Client: The target is an IrrE N-terminal-like domain-containing protein from Gammaproteobacteria.

Target sequence: MKHRKLGNKVTPLSRDKIKMQANRLRNVLGIAKPEVDVCRLLDIFMEYEIASYEVVEDDELGEEEAVTYPDEGRIVIKQSIYDGAAAGDGHCRFTIAHEFGHLFLHKNQIHHSYARNRREHKVFEDSEWQADEFASAFLIDDTLINASDDIQSVAEKFGVSRTAAGMKLKKIR

Starting binder: MKKKKKMTKEKRIKLFKKRFKFFLILVKIFREAVEKREEKGWFLDDATPETIRKGEKALDEFLEEMEEDMMEELEEYEEEEKQ

This is the structural model for those sequences.
């Protein structure tokens, strides 16, 4: 991720708190394998009425790859992103996990509904930073990272890009 | 002082109900994942006892967090009643 767009001001969450929440969700869902099937999770979330999702033609979303409306429980995903994730593409899988971050971390953000000068919020209050941190923690269970793992082996083990693997290894080492 | 909206009792109850409903959905998902662990295409089709214990622990942690939040709400209510 070269340039993260600025998100909304939300309730602050530390990296450790986001990791804890991502791990708890992964464990409750029974996900034990290193590679998380995000497309299967979309189906599970819809089946159990946690969130609906729809896949739309790419030109229907403009520059956004996917969008989540947390309080509606609704995720909209470009066809190219969904198909890429189903085919195992690390960027596309990360994009969907990023939307899970919005879904689970950004419900009920009513405390920030007034006074919208976004220049004043910090990284720990930024919704896009939080969703990226969630996606990283959710897709890369660092208890499964061995001392001998490098960027390439993490990328292969968890089905993430080399960039995402490198950023994760920097944070834990 | 300016009128700053404090979350009403009704709003606080509604948020707690949402969190509790979400917890119950997680319990349902976990229970069905364990029951269907022999079926192909379900998350736990290769599950070990450790995977199941991790899920149980995660549910306990969600419940414990809700209990802590509820106790904080009750303490705040008691302090408000003293004024």
């Amino acid at each position: 991720m070269k340039h993260r767009k600025l998100g909304n001001k939300v309730t602050p969450l530390s990296r450790d708190k986001i990791k804890m929440q991502a791990n708890r969700l992964r464990n409750v869902l029974g996900i034990a394998k290193p590679e998380v099937d995000v497309c299967r999770l979309l189906d599970i979330f819809m089946e159990y009425e946690i969130a609906s999702y729809e896949v739309v033609e790419d030109d229907e979303l403009g520059e956004e790859e996917a969008v989540t409306y947390p309080d509606e429980g609704r995720i909209v995903i470009k066809q190219s992103i969904y198909d890429g994730a189903a085919a195992g593409d690390g960027h596309c899988r990360f994009t969907i996990a990023h939307e899970f971050g919005h879904l689970f971390l950004h419900k009920n953000q009513i405390h920030h509904s007034y006074a919208r000068n976004r220049r004043e919020h910090k990284v720990f209050e930024d919704s896009e930073w939080q969703a990226d941190e969630f996606a990283s923690a959710f897709l890369i269970d660092d208890t499964l990272i061995n001392a001998s793992d490098d960027i390439q082996s993490v990328a292969e083990k968890f089905g993430v890009s080399r960039t995402a693997a490198g950023m994760k290894l920097k944070k834990i080492r | 002082m300016k009128k700053k909206k404090k979350m009403t009792k009704e709003k606080r109850i509604k948020l707690f109900k949402k969190r509790f409903k979400f917890f119950l959905i997680l319990v349902k998902i976990f229970r069905e994942a364990v029951e269907k662990r022999e079926e192909k295409g379900w998350f736990l089709d290769d599950a070990t006892p450790e995977t199941i214990r991790k899920g149980e622990k995660a549910l306990d942690e969600f419940l414990e967090e809700m209990e802590e939040d509820m106790m904080e709400e009750l303490e705040e209510y008691e302090e408000e009643e003293k004024q």

Consultant: All structures and binding outcomes here are computed, not measured.

Client: The first round mutates the binder's aspartate 45 to glutamate and alanine 58 to threonine. What happens?

Consultant: Asp45, in a loop, forms a salt bridge with target Lys33, and Ala58, in helix 2, rests on target Arg24. The predicted effect is positive, making this the working design. The binder shifts and Glu45 has no steady partner, but Thr58 keeps Arg24 and hydrogen-bonds to target Asn27. Its added hydroxyl may explain the gain.

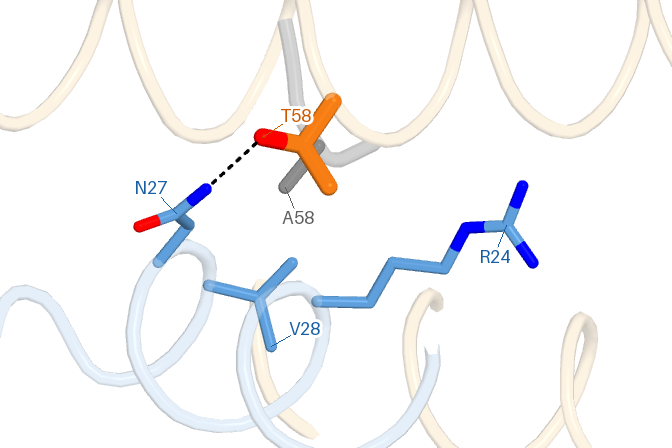
Alanine 58 to threonine near target Arg24, Asn27 and Val28, with the old side chain gray, the new orange and the target blue. In every panel, a dashed line is a polar contact in that particular model; the text counts only contacts that most of the models share.

Client: What about lysine 14 to serine, lysine 18 to asparagine and lysine 21 to aspartate, all in helix 1?

Consultant: Lys14 grazes target Asn108 and Ile110, Lys18 touches target Thr11, and Lys21 lies against target Lys107 while bonding to Asn108. This is expected to be a stronger binder, and it becomes the working design. Ser14 hydrogen-bonds to Thr11, Asn18 to the target's Leu105 backbone, and Asp21 to Asn108. Shorter polar groups probably suit these loops, and removing positive charge near Lys107 may help.

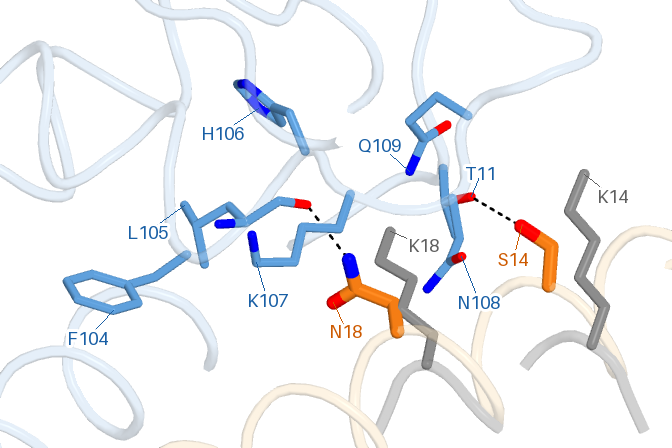
Lysine 18 to asparagine and lysine 14 to serine, with target Thr11 and Phe104 through Gln109.

Client: And glutamate 32 to isoleucine, tryptophan 42 to phenylalanine and glutamate 45 to tryptophan?

Consultant: Glu32 and Trp42 both lean on target Tyr48, Trp42 also meets target Glu47, and Glu45 hardly reaches Lys33. Predicted binding is essentially unchanged, so the working design stays. Ile32 keeps Tyr48, Phe42 makes only faint contact, and Trp45 covers target Leu29, Gly30 and Ile31. Gains and losses may cancel.

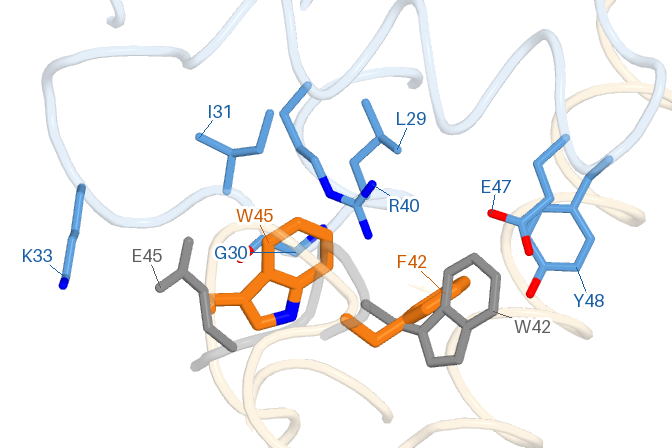
Glutamate 45 to tryptophan and tryptophan 42 to phenylalanine, near target Leu29 through Ile31, Lys33 and Tyr48.

Client: Next come leucine 15 to phenylalanine, aspartate 21 to valine and glycine 55 to aspartate.

Consultant: Leu15 touches target Thr11, Asp21 bonds to Asn108, and Gly55 skims target Asn27 and Val28. The predicted effect is strongly negative. The binder shifts, Phe15 stays on Thr11, and Val21 rests on Lys107 without the hydrogen bond. That loss could matter, as could placing a barely engaged charge, Asp55, where glycine sat.

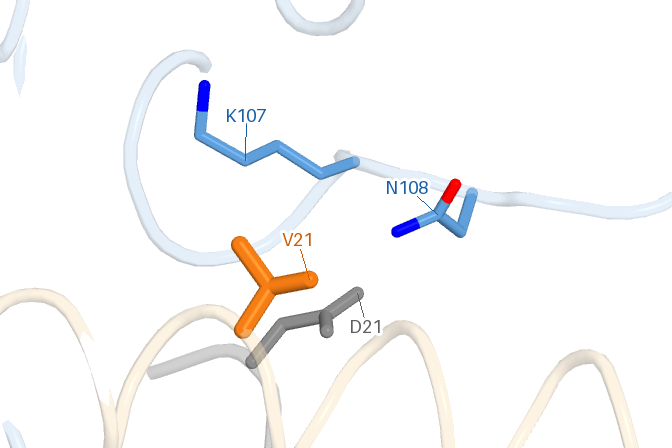
Aspartate 21 to valine beside target Lys107 and Asn108.

Client: How do methionine 7 to tyrosine, lysine 11 to glutamine and isoleucine 29 to leucine fare?

Consultant: Met7, in the opening loop, has no stable contact, Lys11 barely reaches target Glu125, and Ile29 sits against target Val28, Leu29 and Ile50. The result is expected to be a stronger binder and is the new working design. Tyr7 lies on target Thr11 and Pro12, bonding to the Pro12 backbone, while Gln11 meets Thr11 and Ile110. The binder's Leu29 keeps its predecessor's contacts except Val28. Extending the interface at this end plausibly helps, though no mutation is isolated.

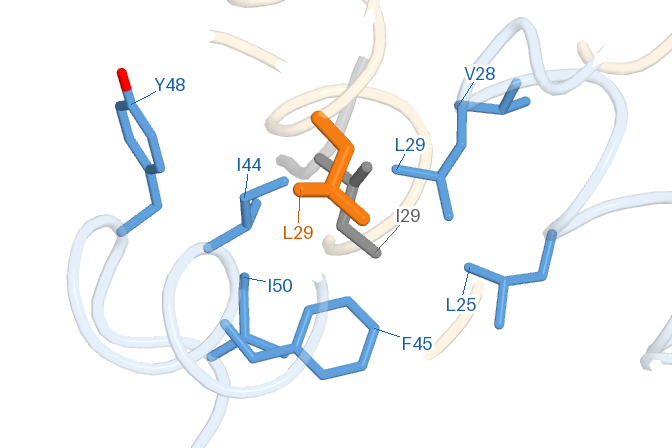
Isoleucine 29 to leucine among target Val28, Leu29, Tyr48 and Ile50.

Client: What of phenylalanine 22 to tyrosine, leucine 26 to alanine and glutamate 32 to glutamine?

Consultant: Phe22 contacts target Gln21 and Phe104, Leu26 covers target Arg24, Leu25 and Val28, and Glu32 touches Tyr48. The predicted effect is neutral, and nothing carries forward. Tyr22 adds a hydrogen bond to the Gln21 backbone and Gln32 one to Tyr48, perhaps offsetting the smaller Ala26, which reaches only Val28.

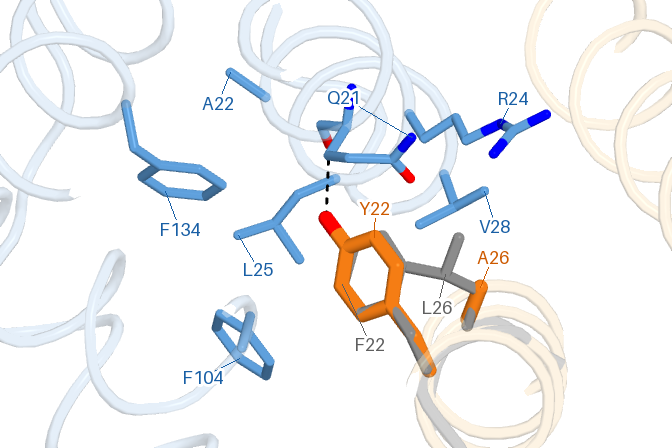
Phenylalanine 22 to tyrosine and leucine 26 to alanine, near target Gln21, Arg24, Leu25, Val28 and Phe104.

Client: Then lysine 17 to histidine, asparagine 18 to glutamate and tryptophan 42 to aspartate?

Consultant: The binder's Lys17 touches target Asn108, and Trp42 covers target Ile44 and Tyr48. Asn18 by now bonds to the backbone of target Phe104, Leu105 and Lys107. A much weaker binder is expected. His17 loses contact, Glu18 bonds to target Gln109 instead, and Asp42 only brushes target Arg40. Unlike an amide, a carboxylate cannot donate hydrogen bonds to backbone carbonyls, and losing the tryptophan ring probably adds to the cost.

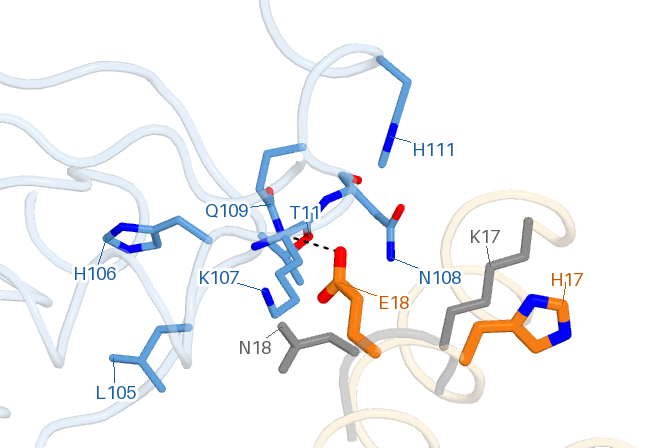
Asparagine 18 to glutamate and lysine 17 to histidine, beside target Leu105 through Gln109.

Client: Suppose we take asparagine 18 to tyrosine, leucine 44 to glutamate and threonine 51 to glutamine.

Consultant: Asn18 has its backbone bonds, Leu44 rests on target Gly30, and Thr51 grazes Asn27 and Gly30. Here the predicted effect is negative. Tyr18 lies against target Leu13 and Leu105, Glu44 loses contact, and Gln51 reaches target Ala32. The ring's packing seems a poor substitute for the amide's bonds, though Glu44 may share the blame.

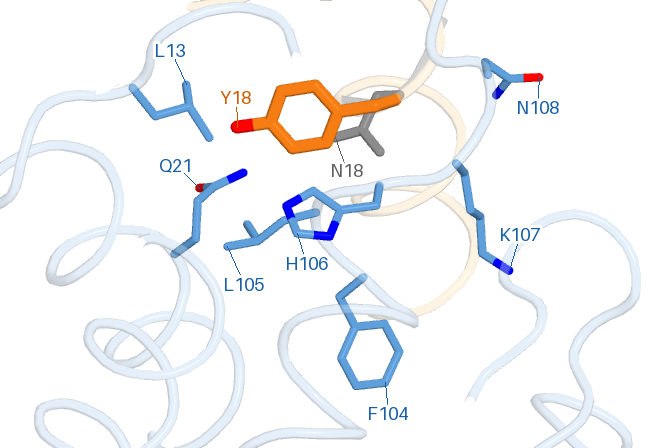
Asparagine 18 to tyrosine near target Leu13, Phe104, Leu105 and Lys107.

Client: How about glutamate 32 to alanine with phenylalanine 43 to leucine?

Consultant: Glu32 touches Tyr48, and Phe43, in the loop between the helices, sits on target Leu29 and Ile44. Binding is expected to stay about level, so neither is adopted. Both replacements keep those contacts, suggesting that this hydrophobic patch accepts an aliphatic side chain as well as a ring.

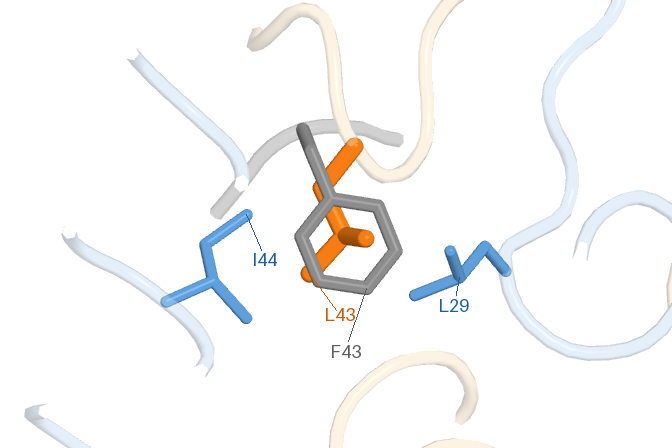
Phenylalanine 43 to leucine beside target Leu29 and Ile44.

Client: And glutamate 10 to histidine, serine 14 to asparagine and isoleucine 25 to leucine?

Consultant: Glu10 and Ser14 touch target Ile110, with Ser14 now also bonding to the Asn108 backbone. Ile25 contacts target Ile50 and Phe104. This variant is expected to be a weaker binder. Leu25 keeps both partners, but His10 disengages, Asn14 barely makes contact, and Gln11 also leaves Ile110. A looser hold on that target loop is the likely cause.

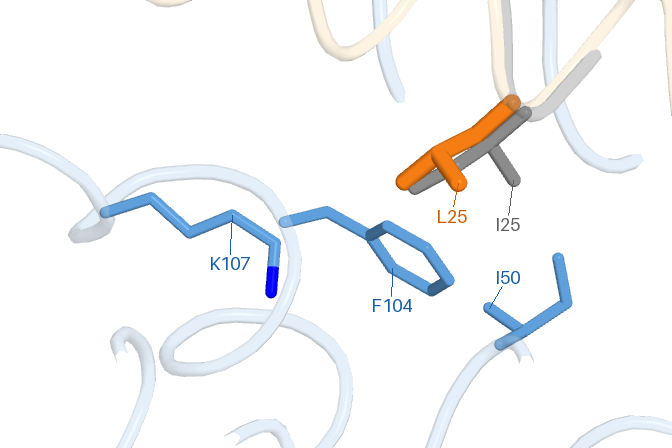
Isoleucine 25 to leucine near target Ile50, Phe104 and Lys107.

Client: What follows from phenylalanine 30 to methionine, threonine 58 to tyrosine and glutamate 65 to tryptophan?

Consultant: Phe30 touches target Val28, Thr58 meets Arg24 and bonds to Asn27, and Glu65 forms a salt bridge with Arg24. The predicted effect is negative, and large. Met30 keeps Val28, Tyr58 moves to Gly30, and Trp65 lies on Arg24 and Val28. Helix 2 gives up a hydrogen bond and a charge pair, which aromatic bulk apparently cannot replace.

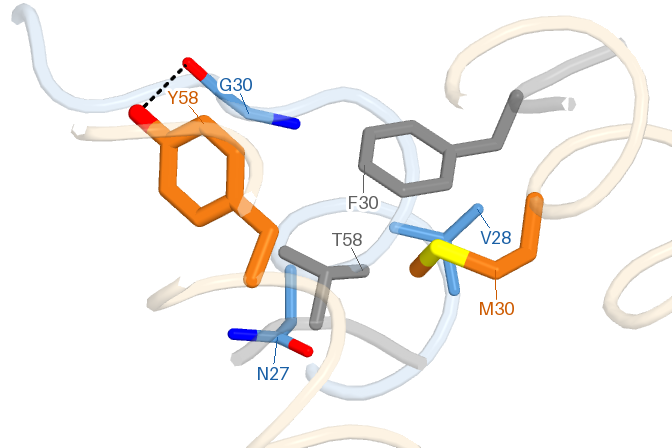
Threonine 58 to tyrosine and phenylalanine 30 to methionine near target Asn27, Val28 and Gly30, with the old binder overlaid on the new pose.

Client: Consider glutamine 11 to phenylalanine, serine 14 to leucine and threonine 58 to arginine.

Consultant: Gln11 touches target Thr11 and Ile110, Ser14 bonds to the Asn108 backbone, and Thr58 to Asn27. This is expected to be a far weaker binder. Phe11 meets Thr11 and Pro12, while Leu14 and Arg58 touch their partners without hydrogen bonding. The binder shifts and Tyr7 loses its hold, possibly because the larger groups crowd the interface.

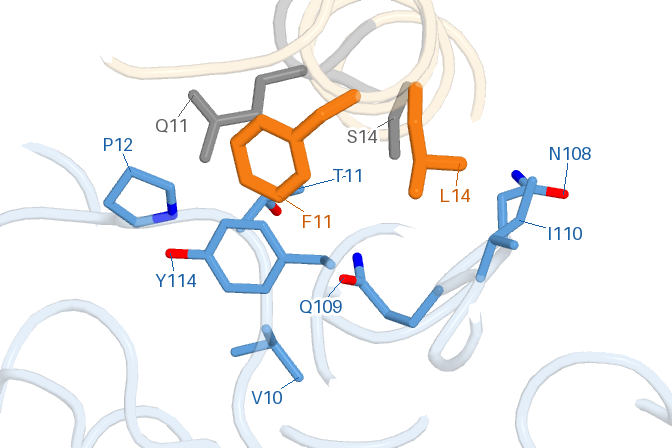
Serine 14 to leucine and glutamine 11 to phenylalanine, near target Thr11, Pro12, Asn108 and Ile110.

Client: What about asparagine 18 to glutamine, aspartate 21 to tyrosine and lysine 54 to tyrosine?

Consultant: Asn18 holds the target backbone, Asp21 bonds to Asn108, and Lys54 touches Asn27. The predicted effect comes out negative, with a shifted pose. Gln18 retains the bonds to Phe104 and Leu105 but not Lys107, and Tyr21 trades its Asn108 bond for contact with Lys107. Tyr54 gains a bond to Arg24, which seemingly fails to compensate.

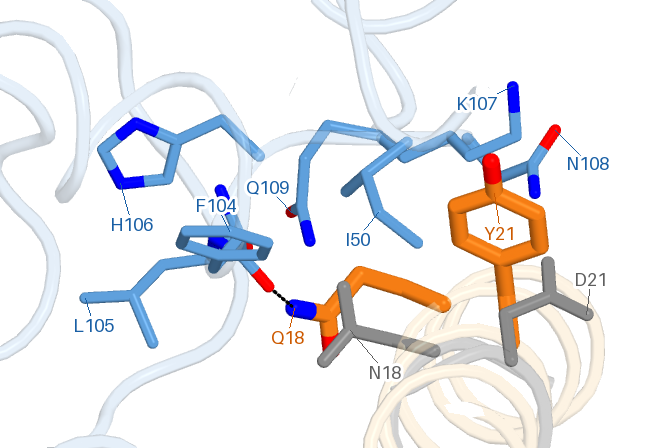
Asparagine 18 to glutamine and aspartate 21 to tyrosine, beside target Phe104 through Gln109.

Client: And lysine 3 to arginine with glutamate 32 to alanine?

Consultant: Lys3 has no lasting target contact, and Glu32 touches Tyr48. No real change is predicted, so the working design stands. Arg3 also stays unengaged and Ala32 still meets Tyr48, suggesting that the carboxylate contributes little.

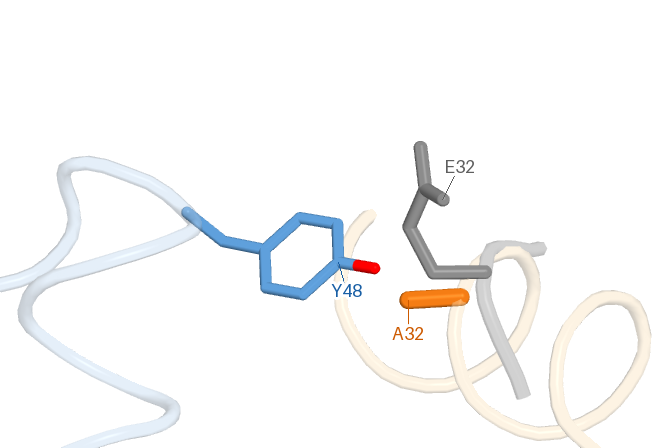
Glutamate 32 to alanine beside target Tyr48.

Client: How does phenylalanine 30 to tyrosine do alongside phenylalanine 43 to leucine?

Consultant: Phe30 rests on target Val28, and Phe43 on target Leu29 and Ile44. The predicted effect is negligible, and neither is kept. Tyr30 only skims Val28, while Leu43 retains both partners and adds Tyr48. Preserved hydrophobic packing at 43 may be enough.

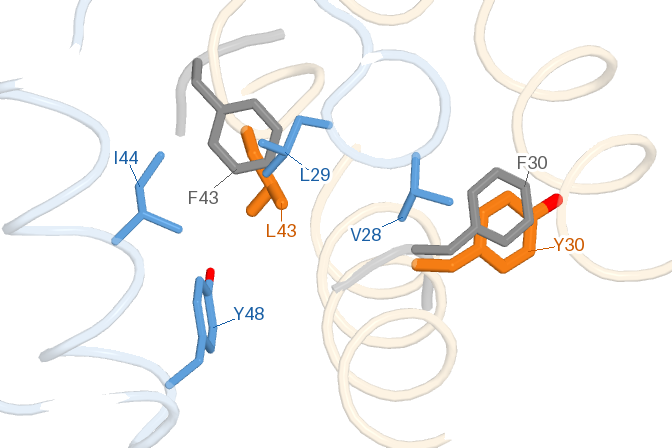
Phenylalanine 43 to leucine and phenylalanine 30 to tyrosine, near target Val28, Leu29, Ile44 and Tyr48.

Client: What happens with serine 14 to asparagine, asparagine 18 to aspartate and leucine 44 to methionine?

Consultant: Ser14 and Asn18 bond to the target's backbone, and Leu44 touches Gly30. A weaker binder is expected. Met44 reaches target Ile31 and Leu41, but Asn14 merely grazes Thr11, Asp18 switches to Asn108 and Gln109, and the Ile110 contacts vanish. Aspartate matches asparagine in size, so the missing donor group may matter, though Asn14 is also suspect.

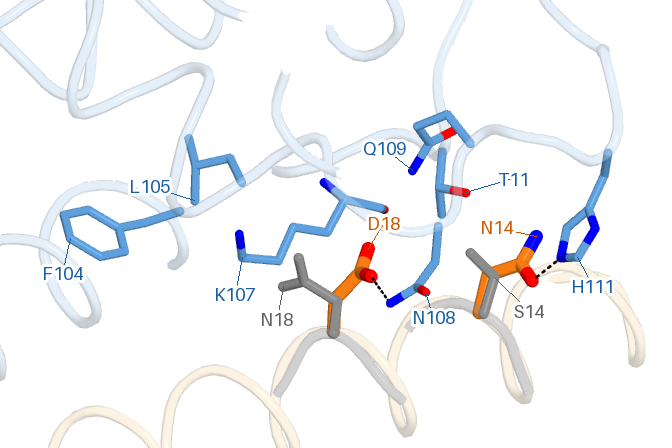
Asparagine 18 to aspartate and serine 14 to asparagine, near target Thr11, Phe104, Leu105 and Lys107 through Gln109.

Client: Which design comes out best overall?

Consultant: The working design from round five, which carries Tyr7, Gln11, Ser14, Asn18, Asp21, Leu29, Glu45 and Thr58. It is expected to be a much stronger binder than the start, and its interface is predicted with confidence.

Final binder: MKKKKKYTKEQRISLFKNRFDFFLILVKLFREAVEKREEKGWFLEDATPETIRKGEKTLDEFLEEMEEDMMEELEEYEEEEKQ

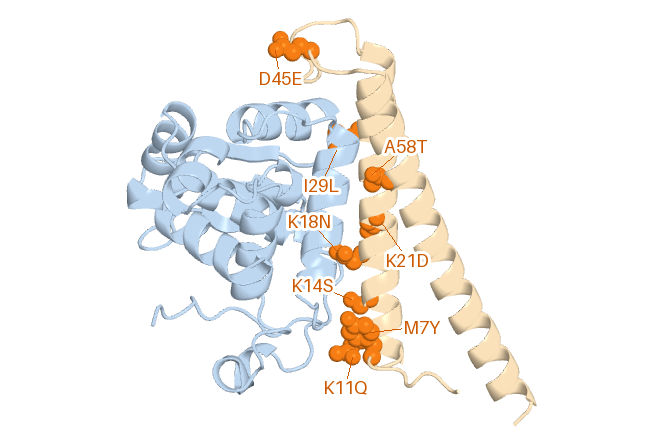
The final complex, with the target pale blue, the binder pale orange and side chains that differ from the start as orange spheres.

Client: So what does this target want from a binder?

Consultant: The predictions favor short polar side chains facing the target's Phe104 to Ile110 stretch: serine at binder position 14, asparagine at 18 and aspartate at 21. Nearby, Tyr7 and Gln11 cover target Thr11. Hydrophobic binder residues at 22, 25, 26, 29, 42 and 43 pack against a surface including target Val28, Leu29, Ile44, Tyr48, Ile50 and Phe104. On helix 2, the favored pairings are Thr58 with target Asn27 and Glu65 with target Arg24.

Position 32 tolerates varied side chains, and 43 accepts leucine. The predictions argue against larger residues at 14 or 58, replacing the asparagine at 18, hydrophobic groups at 21, and trading the ring at 42 or the salt bridge at 65 for unlike chemistry. Because mutations come in groups, each of these preferences is an inference.